User: The target is a DUF982 domain-containing protein from Phyllobacterium.

Target sequence: MVSSVFQSVTLENSQIGRVETVSSIDEAAAFLLGGWPKKKSPLHLEARVACYEAQSGLVSIEAARSIFIEAAIEANIYIQQENLHELRVAGSK

Starting antibody Fv, numbered sequentially along each chain: VH: QVQLQQPGSELVRPGASVKLSCKASGYRYKYLAVHWVKQRPGQGLEWIGNIQVDDGKTNYNEKFKRKATLTVDTSSNTAYMELSSLTSEDSAVYFCTVALLLYWGQGTSVTVSS VL: DVVMTQTPLSLPVSLGDQASISCRSSQSLLDSRGNNLLHWYLQKPGQSPKLLIYKELEDLSGVPDRFSGSGSGTDFTLKISRVEAEDLGVYFCSQALKIPYTFGGGTKLEIK

A model of the two together, with the target as the first chain:
């Protein structure tokens, strides 16, 4: 099995109150279990399923990443820091 | 939240082909793998195969590799399974399902009759 | 292929009884992360199968607390603590560890 790396996603870890980045399917699956708010939303289940299907080679890594991001947005833990980081770099703008 | 719509029945002749549709309504059809499952009375459930909607990659149960062809049309959010060279043994209900077989269509009853 | 053997084939009960359905796999269903990739379904007459949610997928509401799953590796049990009329139908176990996905032969839960 090949590691399932993707472009990083930045999130707030609700259990420790810190910002973390996730850049693989395995990290996303672990974050869904250990970093998520206790109140779970409908997309939390779908993100867990999508990560599992990606680990099994049944869905694309990018599809699982997209669903993971949507779940994080629904849970209010998604951080758009990739754009902010780009804006900060372009902020010598 | 995903709804999978399948036609209720198809009546077909032996030796012909039939193309079954599974139309997804809902949020993430293009991110899902669509699975197909056969159910004959008294034979239980058999997994036929799946197709990844995003890139069209397929996996088939070897038992069905020469019987079924899976395709998707992302513009209409519809998955298709074509069954070829139909015999009476192909008479069954065929389900489409997604998300590790969590959400199921209502099934299409295929009857192969002279 | 992973063979799923389900017993009994028919389970006649009275309402309020406890029911127990067994599923055995020809290979361990434990993945490298410690998850057992076995699922249980109920199919009522004229309907598609419905997933009964187990520990990894418990977030869906609507599965009564009287259903419980147990087991690991190759031996799994579904228990219904007090059978109600809405529980009647055919129960299937399935494995989702290895392609092709495979199902048990079914257990018909019916009133005697």
């Amino acid at each position: 099995m090949v590691s399932s790396v993707f472009q990083s996603v930045t999130l707030e870890n609700s259990q420790i109150g810190r910002v973390e980045t996730v850049s693989s399917i395995d990290e996303a699956a672990a974050f869904l279990l250990g970093g998520w708010p206790k109140k779970k939303s409908p997309l939390h289940l779908e993100a867990r399923v999508a990560c599992y299907e990606a680990q099994s080679g049944l869905v694309s890594i990018e599809a699982a990443r997209s669903i993971f991001i949507e779940a994080a947005i629904e849970a209010n833990i998604y951080i758009q820091q990739e754009n902010l980081h780009e804006l900060r770099v372009a902020g010598s703008k | 939240q995903v709804q999978l719509q399948q036609p209720g029945s198809e009546l077909v002749r032996p030796g012909a082909s039939v193309k079954l549709s599974c139309k997804a309504s809902g949020y993430r059809y293009k991110y899902l793998a669509v699975h197909w499952v056969k159910q004959r009375p008294g034979q239980g459930l058999e997994w036929i195969g799946n197709i990844q909607v995003d890139d069209g990659k397929t996996n088939y149960n070897e038992k069905f590799k020469r019987k079924a062809t899976l395709t998707v049309d992302t513009s209409s959010n519809t998955a298709y399974m074509e069954l070829s060279s139909l015999t009476s043994e192909d008479s069954a209900v065929y389900f489409c399902t997604v998300a590790l077989l969590l959400y199921w269509g209502q099934g299409t009853s295929v009857t192969v009759s002279s | 292929d992973v063979v799923m053997t389900q017993t009994p084939l028919s389970l006649p009960v009275s309402l309020g009884d406890q029911a127990s359905i067994s599923c055995r796999s020809s290979q361990s269903l434990l993945d490298s992360r410690g998850n057992n990739l076995l699922h249980w379904y109920l199919q009522k007459p004229g309907q598609s199968p419905k997933l009964l949610i187990y520990k990894e997928l418990e977030d869906l509401s609507g599965v009564p607390d009287r259903f419980s799953g147990s087991g690991s590796g190759t031996d799994f049990t579904l228990k219904i603590s007090r059978v109600e009329a809405e529980d009647l139908g055919v129960y299937f176990c399935s494995q989702a560890l290895k392609i092709p996905y495979t199902f048990g032969g079914g257990t018909k839960l019916e009133i005697k």

Reply: All structures and binding effects here are computed predictions, not measurements.

User: What happens with light-chain Arg33 to Tyr, Leu37 to Gln and Ala96 to Val?

Reply: This mutant is expected to enhance affinity and becomes the running best. In CDR-L1, Tyr33 replaces a salt bridge to target Asp26 with a hydrogen bond and packing, while still touching Gln55. Gln37 rests against target Tyr52 as leucine did, and Val96 in CDR-L3 gains a backbone hydrogen bond to that tyrosine. No single mutation can be credited.

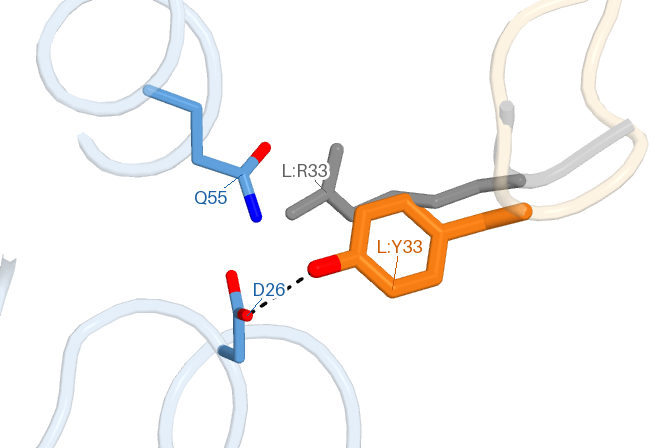
Light-chain Arg33 to Tyr beside target Asp26 and Gln55, with the old side chain gray, the new one orange and target residues blue. The close-ups each come from a single predicted structure, whose polar contacts are dashed; the description keeps to bonds found in a majority of the models.

User: And heavy-chain Tyr27 to Ile with Tyr31 to Glu?

Reply: Expected affinity falls sharply, and the binding pose becomes uncertain. These CDR-H1 rings lay against the target, Tyr27 on Glu70 and Tyr31 on Ala63, Ser66 and Ile67. Glutamate may suit that partly hydrophobic patch poorly.

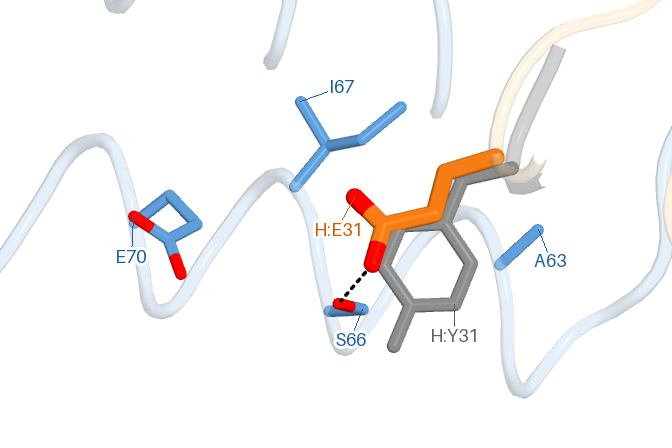
Heavy-chain Tyr31 to Glu near target Ala63, Ser66, Ile67 and Glu70.

User: What about heavy-chain Leu100 to Asn, with light-chain Asp31 to Thr and Leu57 to Tyr?

Reply: Predicted affinity is essentially unchanged, so the running best stays. Asn100 in CDR-H3 keeps the backbone hydrogen bond to target Glu53 but loses leucine's packing on Val49 and Tyr52. Tyr57 retains target Arg48 but leaves Leu45, and Thr31 gives up only a marginal contact. The contacts don't explain why these losses are tolerated.

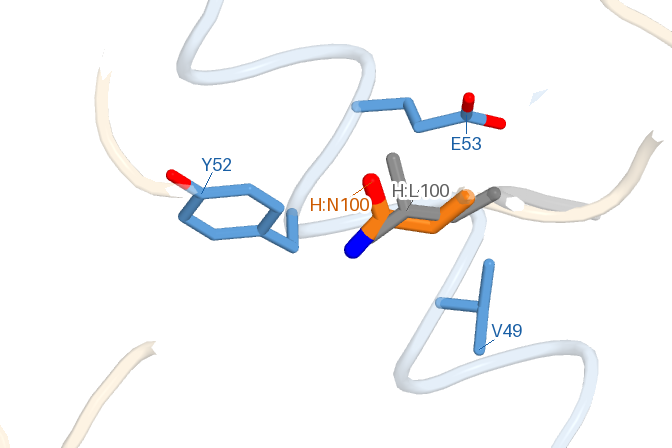
Heavy-chain Leu100 to Asn beside target Val49, Tyr52 and Glu53.

User: How does heavy-chain Ala99 to Ile fare alone?

Reply: It is expected to reduce affinity greatly. This CDR-H3 alanine only grazed target Val49 and Glu53. The mutant cannot be placed reliably, so its contacts offer no explanation.

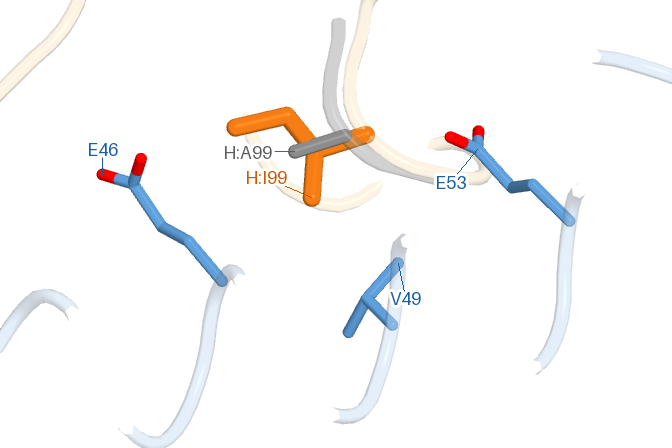
Heavy-chain Ala99 to Ile near target Glu46, Val49 and Glu53.

User: Suppose heavy-chain Tyr31 to Leu joins light-chain Gln37 to Arg and Glu56 to Asp?

Reply: Affinity is expected to stay about level, and none is kept. The pose shifts, and Leu31 loses the tyrosine's contacts, while heavy-chain Leu32 reaches target Val59 and Ile67. Arg37 stays on target Tyr52 and adds a hydrogen bond to Ser56, and Asp56 preserves a backbone bond to Arg48. Gains may offset losses.

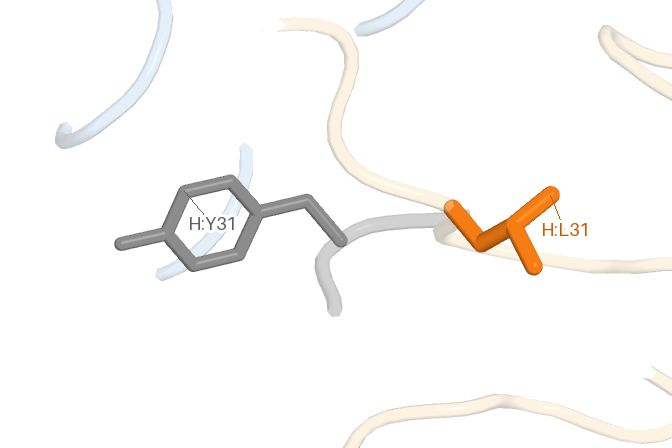
Heavy-chain Tyr31 to Leu, with the old binder laid onto the new pose and no target residue close enough to draw.

User: What of heavy-chain Leu100 to Tyr and Tyr103 to Arg, plus light-chain Tyr101 to Trp?

Reply: Together they are expected to reduce affinity. Tyr100 extends its reach to target Ser56 and Leu58, Arg103 turns a hydrogen bond with Glu46 into a salt bridge, and Trp101 stays on Leu58. However, heavy-chain Arg28 loses its own bridge to target Glu46, and Tyr27 leaves Glu70. Local gains may come at CDR-H1's expense.

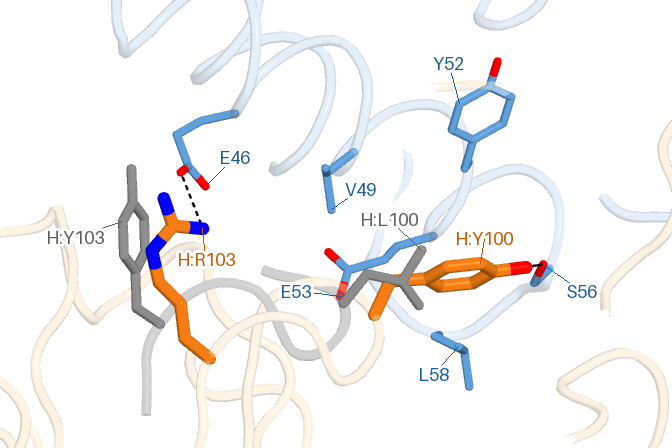
Heavy-chain Leu100 to Tyr and Tyr103 to Arg among target Glu46, Val49, Tyr52, Glu53, Ser56 and Leu58.

User: And heavy-chain Ala33 to Arg with Asn59 to Ile?

Reply: A large drop in affinity is predicted, with no dependable pose. Ala33 in CDR-H1 brushed target Glu53, Leu58 and Val59, while Asn59 in CDR-H2 skimmed Gly57 and Leu58. Arginine may be too long for that space, though either mutation could be responsible.

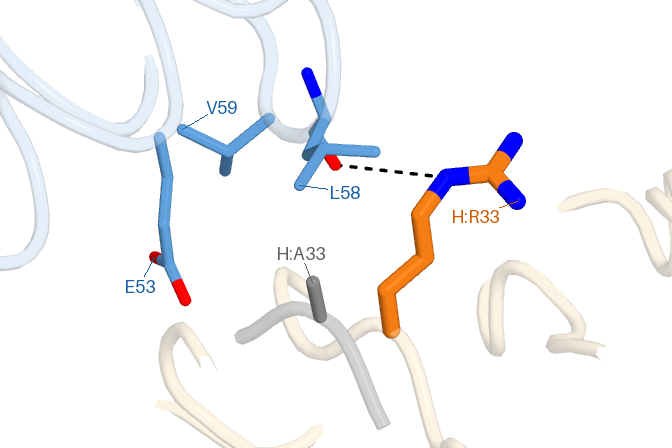
Heavy-chain Ala33 to Arg near target Glu53, Leu58 and Val59.

User: What follows from heavy-chain Lys57 to Thr and light-chain Tyr54 to Asp?

Reply: Expected affinity is much lower, and the pose is unresolved. Lys57 had no consistent target contact, whereas the framework residue Tyr54 covered target Leu45 and Val49. Putting a charge against those hydrophobic side chains is the likelier cause.

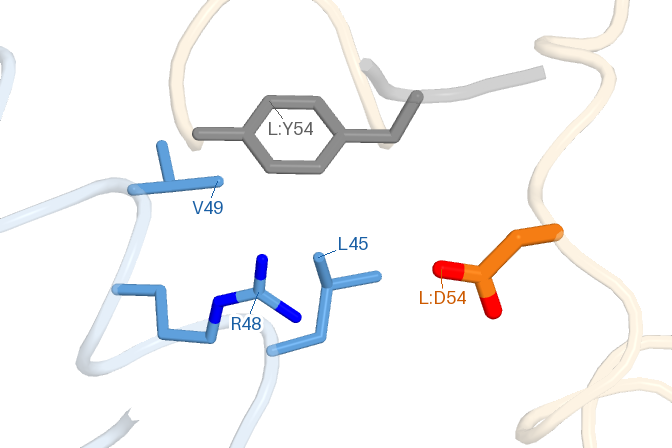
Light-chain Tyr54 to Asp, laid onto the earlier design's pose, near target Leu45, Arg48 and Val49.

User: How about heavy-chain Tyr31 to Phe, Leu100 to Ile and Leu102 to Phe?

Reply: The trio is expected to reduce affinity. Tyr31 lay on the target's Ile67 patch, Leu100 on Val49, Tyr52 and Glu53, and Leu102 on Leu45. All three replacements are hydrophobic, but the pose is too uncertain to show which matters.

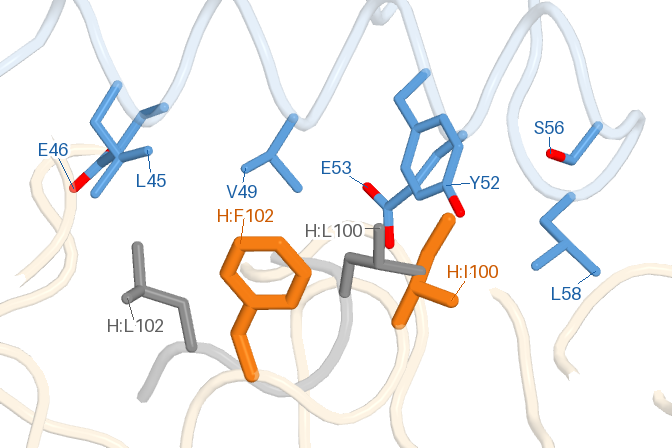
Heavy-chain Leu100 to Ile and Leu102 to Phe near target Leu45, Val49, Tyr52 and Glu53.

User: And heavy-chain Arg28 to Lys and Leu100 to Tyr, with light-chain Tyr54 to Asn?

Reply: Predicted affinity declines. Lys28 keeps the positive charge but loses arginine's salt bridge to target Glu46 and its packing on Leu43 and Glu70. Tyr100 leaves target Val49, and Asn54 leaves both Leu45 and Val49. Light-chain Glu56 gains contact with target Tyr52, apparently too little to compensate.

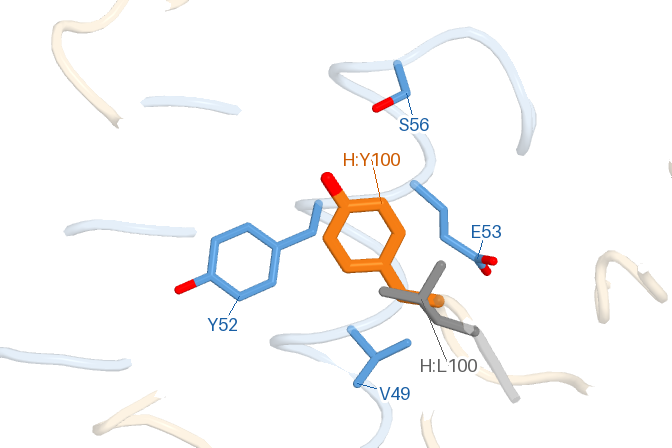
Heavy-chain Leu100 to Tyr beside target Val49, Tyr52, Glu53 and Ser56.

User: What if heavy-chain Tyr27 to Phe is paired with Tyr103 to Phe?

Reply: That is expected to reduce affinity severely, leaving no trustworthy pose. Tyr27 touched target Glu70, and Tyr103 hydrogen-bonded to Glu46. Phenylalanine lacks the hydroxyl, which may matter beside these acidic residues.

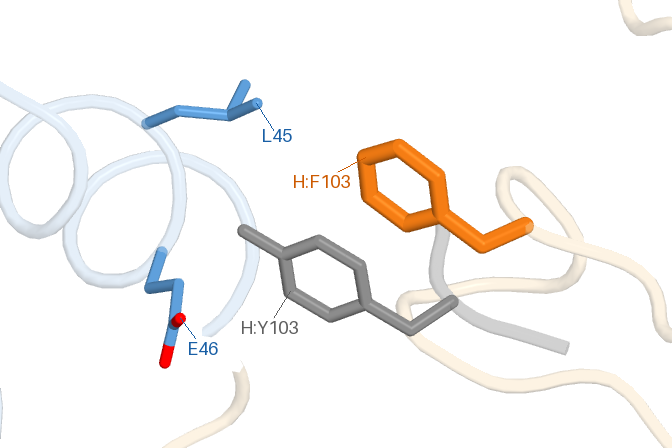
Heavy-chain Tyr103 to Phe near target Leu45 and Glu46.

User: What does heavy-chain Gln52 to Tyr do?

Reply: Expected affinity drops steeply. This CDR-H2 glutamine sat against Val59 in a target loop, and the mutant has no settled pose. A rigid ring may not fit where the slimmer, flexible amide did.

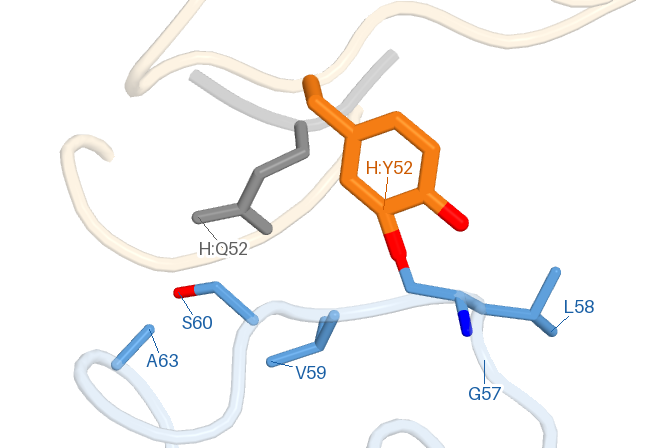
Heavy-chain Gln52 to Tyr near target Gly57, Leu58, Val59, Ser60 and Ala63.

User: And heavy-chain Ala33 to Ser?

Reply: It is expected to enhance affinity, giving a new running best. Where alanine only brushed the target loop, serine hydrogen-bonds to the backbone of Leu58. This lone mutation suggests the site suits a small hydrogen-bonding side chain.

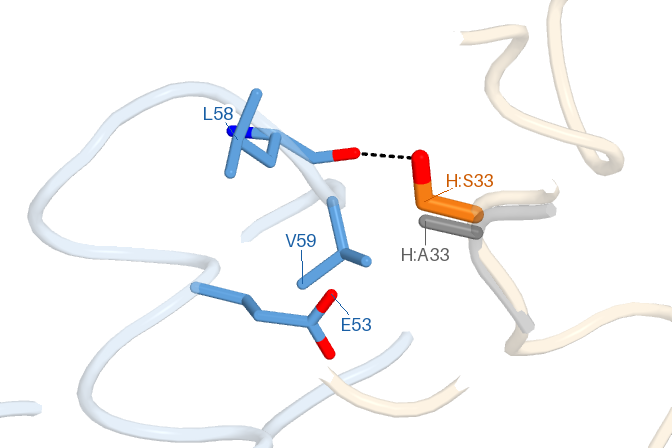
Heavy-chain Ala33 to Ser beside target Glu53, Leu58 and Val59.

User: What about heavy-chain Tyr31 to Leu by itself?

Reply: Affinity is expected to weaken. Leucine fails to hold the tyrosine's contacts with target Ala63, Ser66 and Ile67, and heavy-chain Tyr27 and Gln52 also lose packing. The earlier level result with Leu31 may have depended on its accompanying mutations.

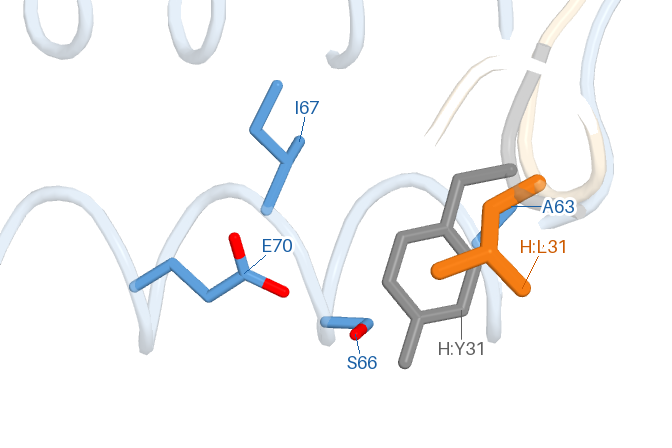
Heavy-chain Tyr31 to Leu near target Ala63, Ser66, Ile67 and Glu70.

User: And heavy-chain Tyr31 to Leu and Ala99 to Ile, with light-chain Leu60 to Phe?

Reply: This combination is expected to reduce affinity. Here Leu31 does keep the tyrosine's contacts, Ile99 reaches target Glu46 and Val49, and Phe60 in CDR-L2 stays on Leu45. Heavy-chain Tyr27 leaves target Glu70, but the contacts give no clear cause.

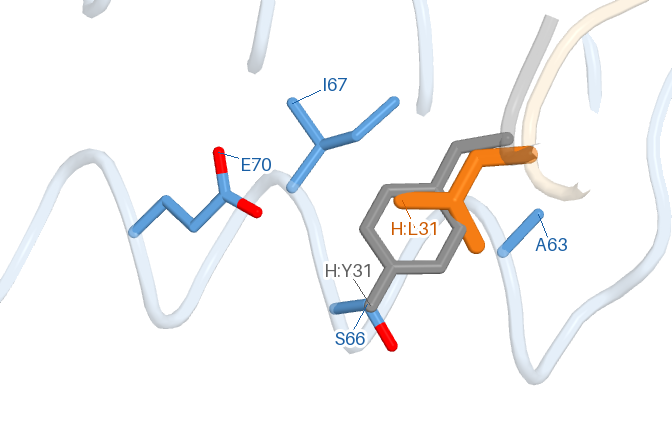
Heavy-chain Tyr31 to Leu beside target Ala63, Ser66, Ile67 and Glu70.

User: How do heavy-chain Ala99 to Ile and Leu102 to Phe fare with light-chain Leu60 to Phe?

Reply: They are expected to enhance affinity, and all join the running best. Ile99 nestles against target Glu46 and Val49, Phe102 covers Leu45 and Val49 as leucine did, and Phe60 moves from Leu45 to Lys40 and Ser41. Heavy-chain His35 gains target Leu58, although Arg28 and Tyr103 lose contacts with Glu46. Unlike the previous mutant, this one has Tyr31 and Phe102, and either could make the difference. Ile99 fared badly alone, so its effect seems to depend on context.

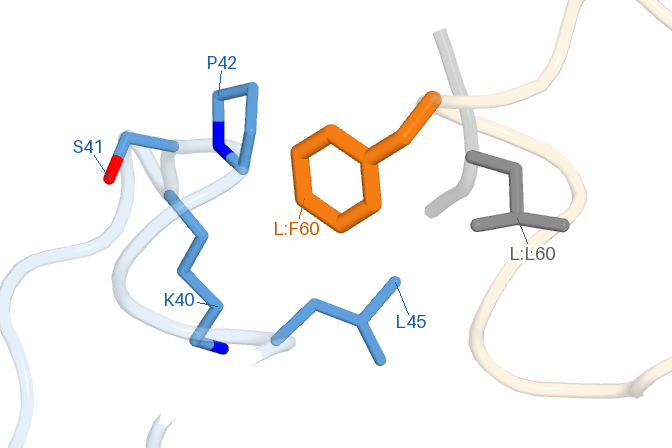
Light-chain Leu60 to Phe near target Lys40, Ser41, Pro42 and Leu45.

User: What about heavy-chain Asp55 to Asn with light-chain Glu56 to Ala?

Reply: Expected affinity rises, making this the running best. Asn55 only grazes target Ser60, as aspartate did, and Ala56 gives up a salt bridge to Arg48. The contacts don't explain the gain, though removing two negative charges might help against a site rich in glutamates.

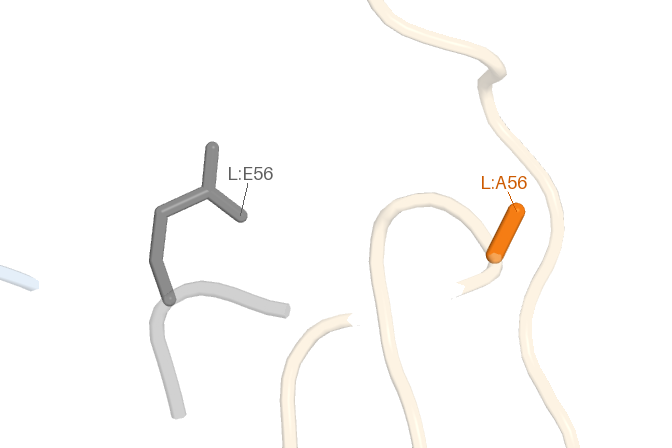
Light-chain Glu56 to Ala, with the old binder laid onto the new pose and no target residue close enough to draw.

User: Which design is best overall?

Reply: That one, with a confidently modelled interface and far higher expected affinity than the start. It carries heavy-chain Ser33, Asn55, Ile99 and Phe102, and light-chain Tyr33, Gln37, Ala56, Phe60 and Val96.

Final sequence: VH: QVQLQQPGSELVRPGASVKLSCKASGYRYKYLSVHWVKQRPGQGLEWIGNIQVDNGKTNYNEKFKRKATLTVDTSSNTAYMELSSLTSEDSAVYFCTVILLFYWGQGTSVTVSS VL: DVVMTQTPLSLPVSLGDQASISCRSSQSLLDSYGNNQLHWYLQKPGQSPKLLIYKALEDFSGVPDRFSGSGSGTDFTLKISRVEAEDLGVYFCSQVLKIPYTFGGGTKLEIK

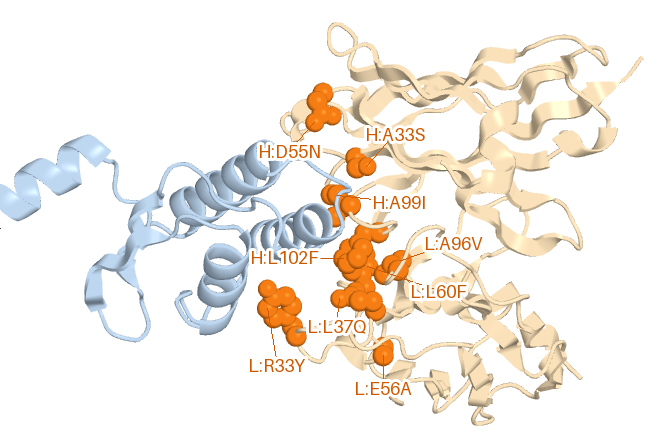
The final complex, with the target pale blue, the binder pale orange and side chains that differ from the start as orange spheres.

User: What does this target want from a binder?

Reply: The predictions favor hydrophobic cover for the target helix bearing Leu45, Val49 and Tyr52. Heavy-chain Ile99, Leu100 and Phe102 supply it, with light-chain Tyr54 and Phe60, which rests on target Leu45 in the final model.

Along the target's Gly57 to Ser60 loop, they favor compact polar groups: heavy-chain Ser33 and Gln52 bond to the backbone, and Asp54 to Ser60. At the edges, heavy-chain Tyr31 covers target Ala63, Ser66 and Ile67, heavy-chain Arg28 pairs with Glu70, and light-chain Tyr33 hydrogen-bonds to Asp26 and Gln55.

They disfavor a ring at heavy-chain 52 and leucine at heavy-chain 31. On evidence from combined mutations only, they also disfavor a long side chain at heavy-chain 33, small polar replacements for light-chain Tyr54, and removing the hydroxyls of both heavy-chain Tyr27 and Tyr103. Added bulk at heavy-chain 99 is favored only with suitable accompanying mutations.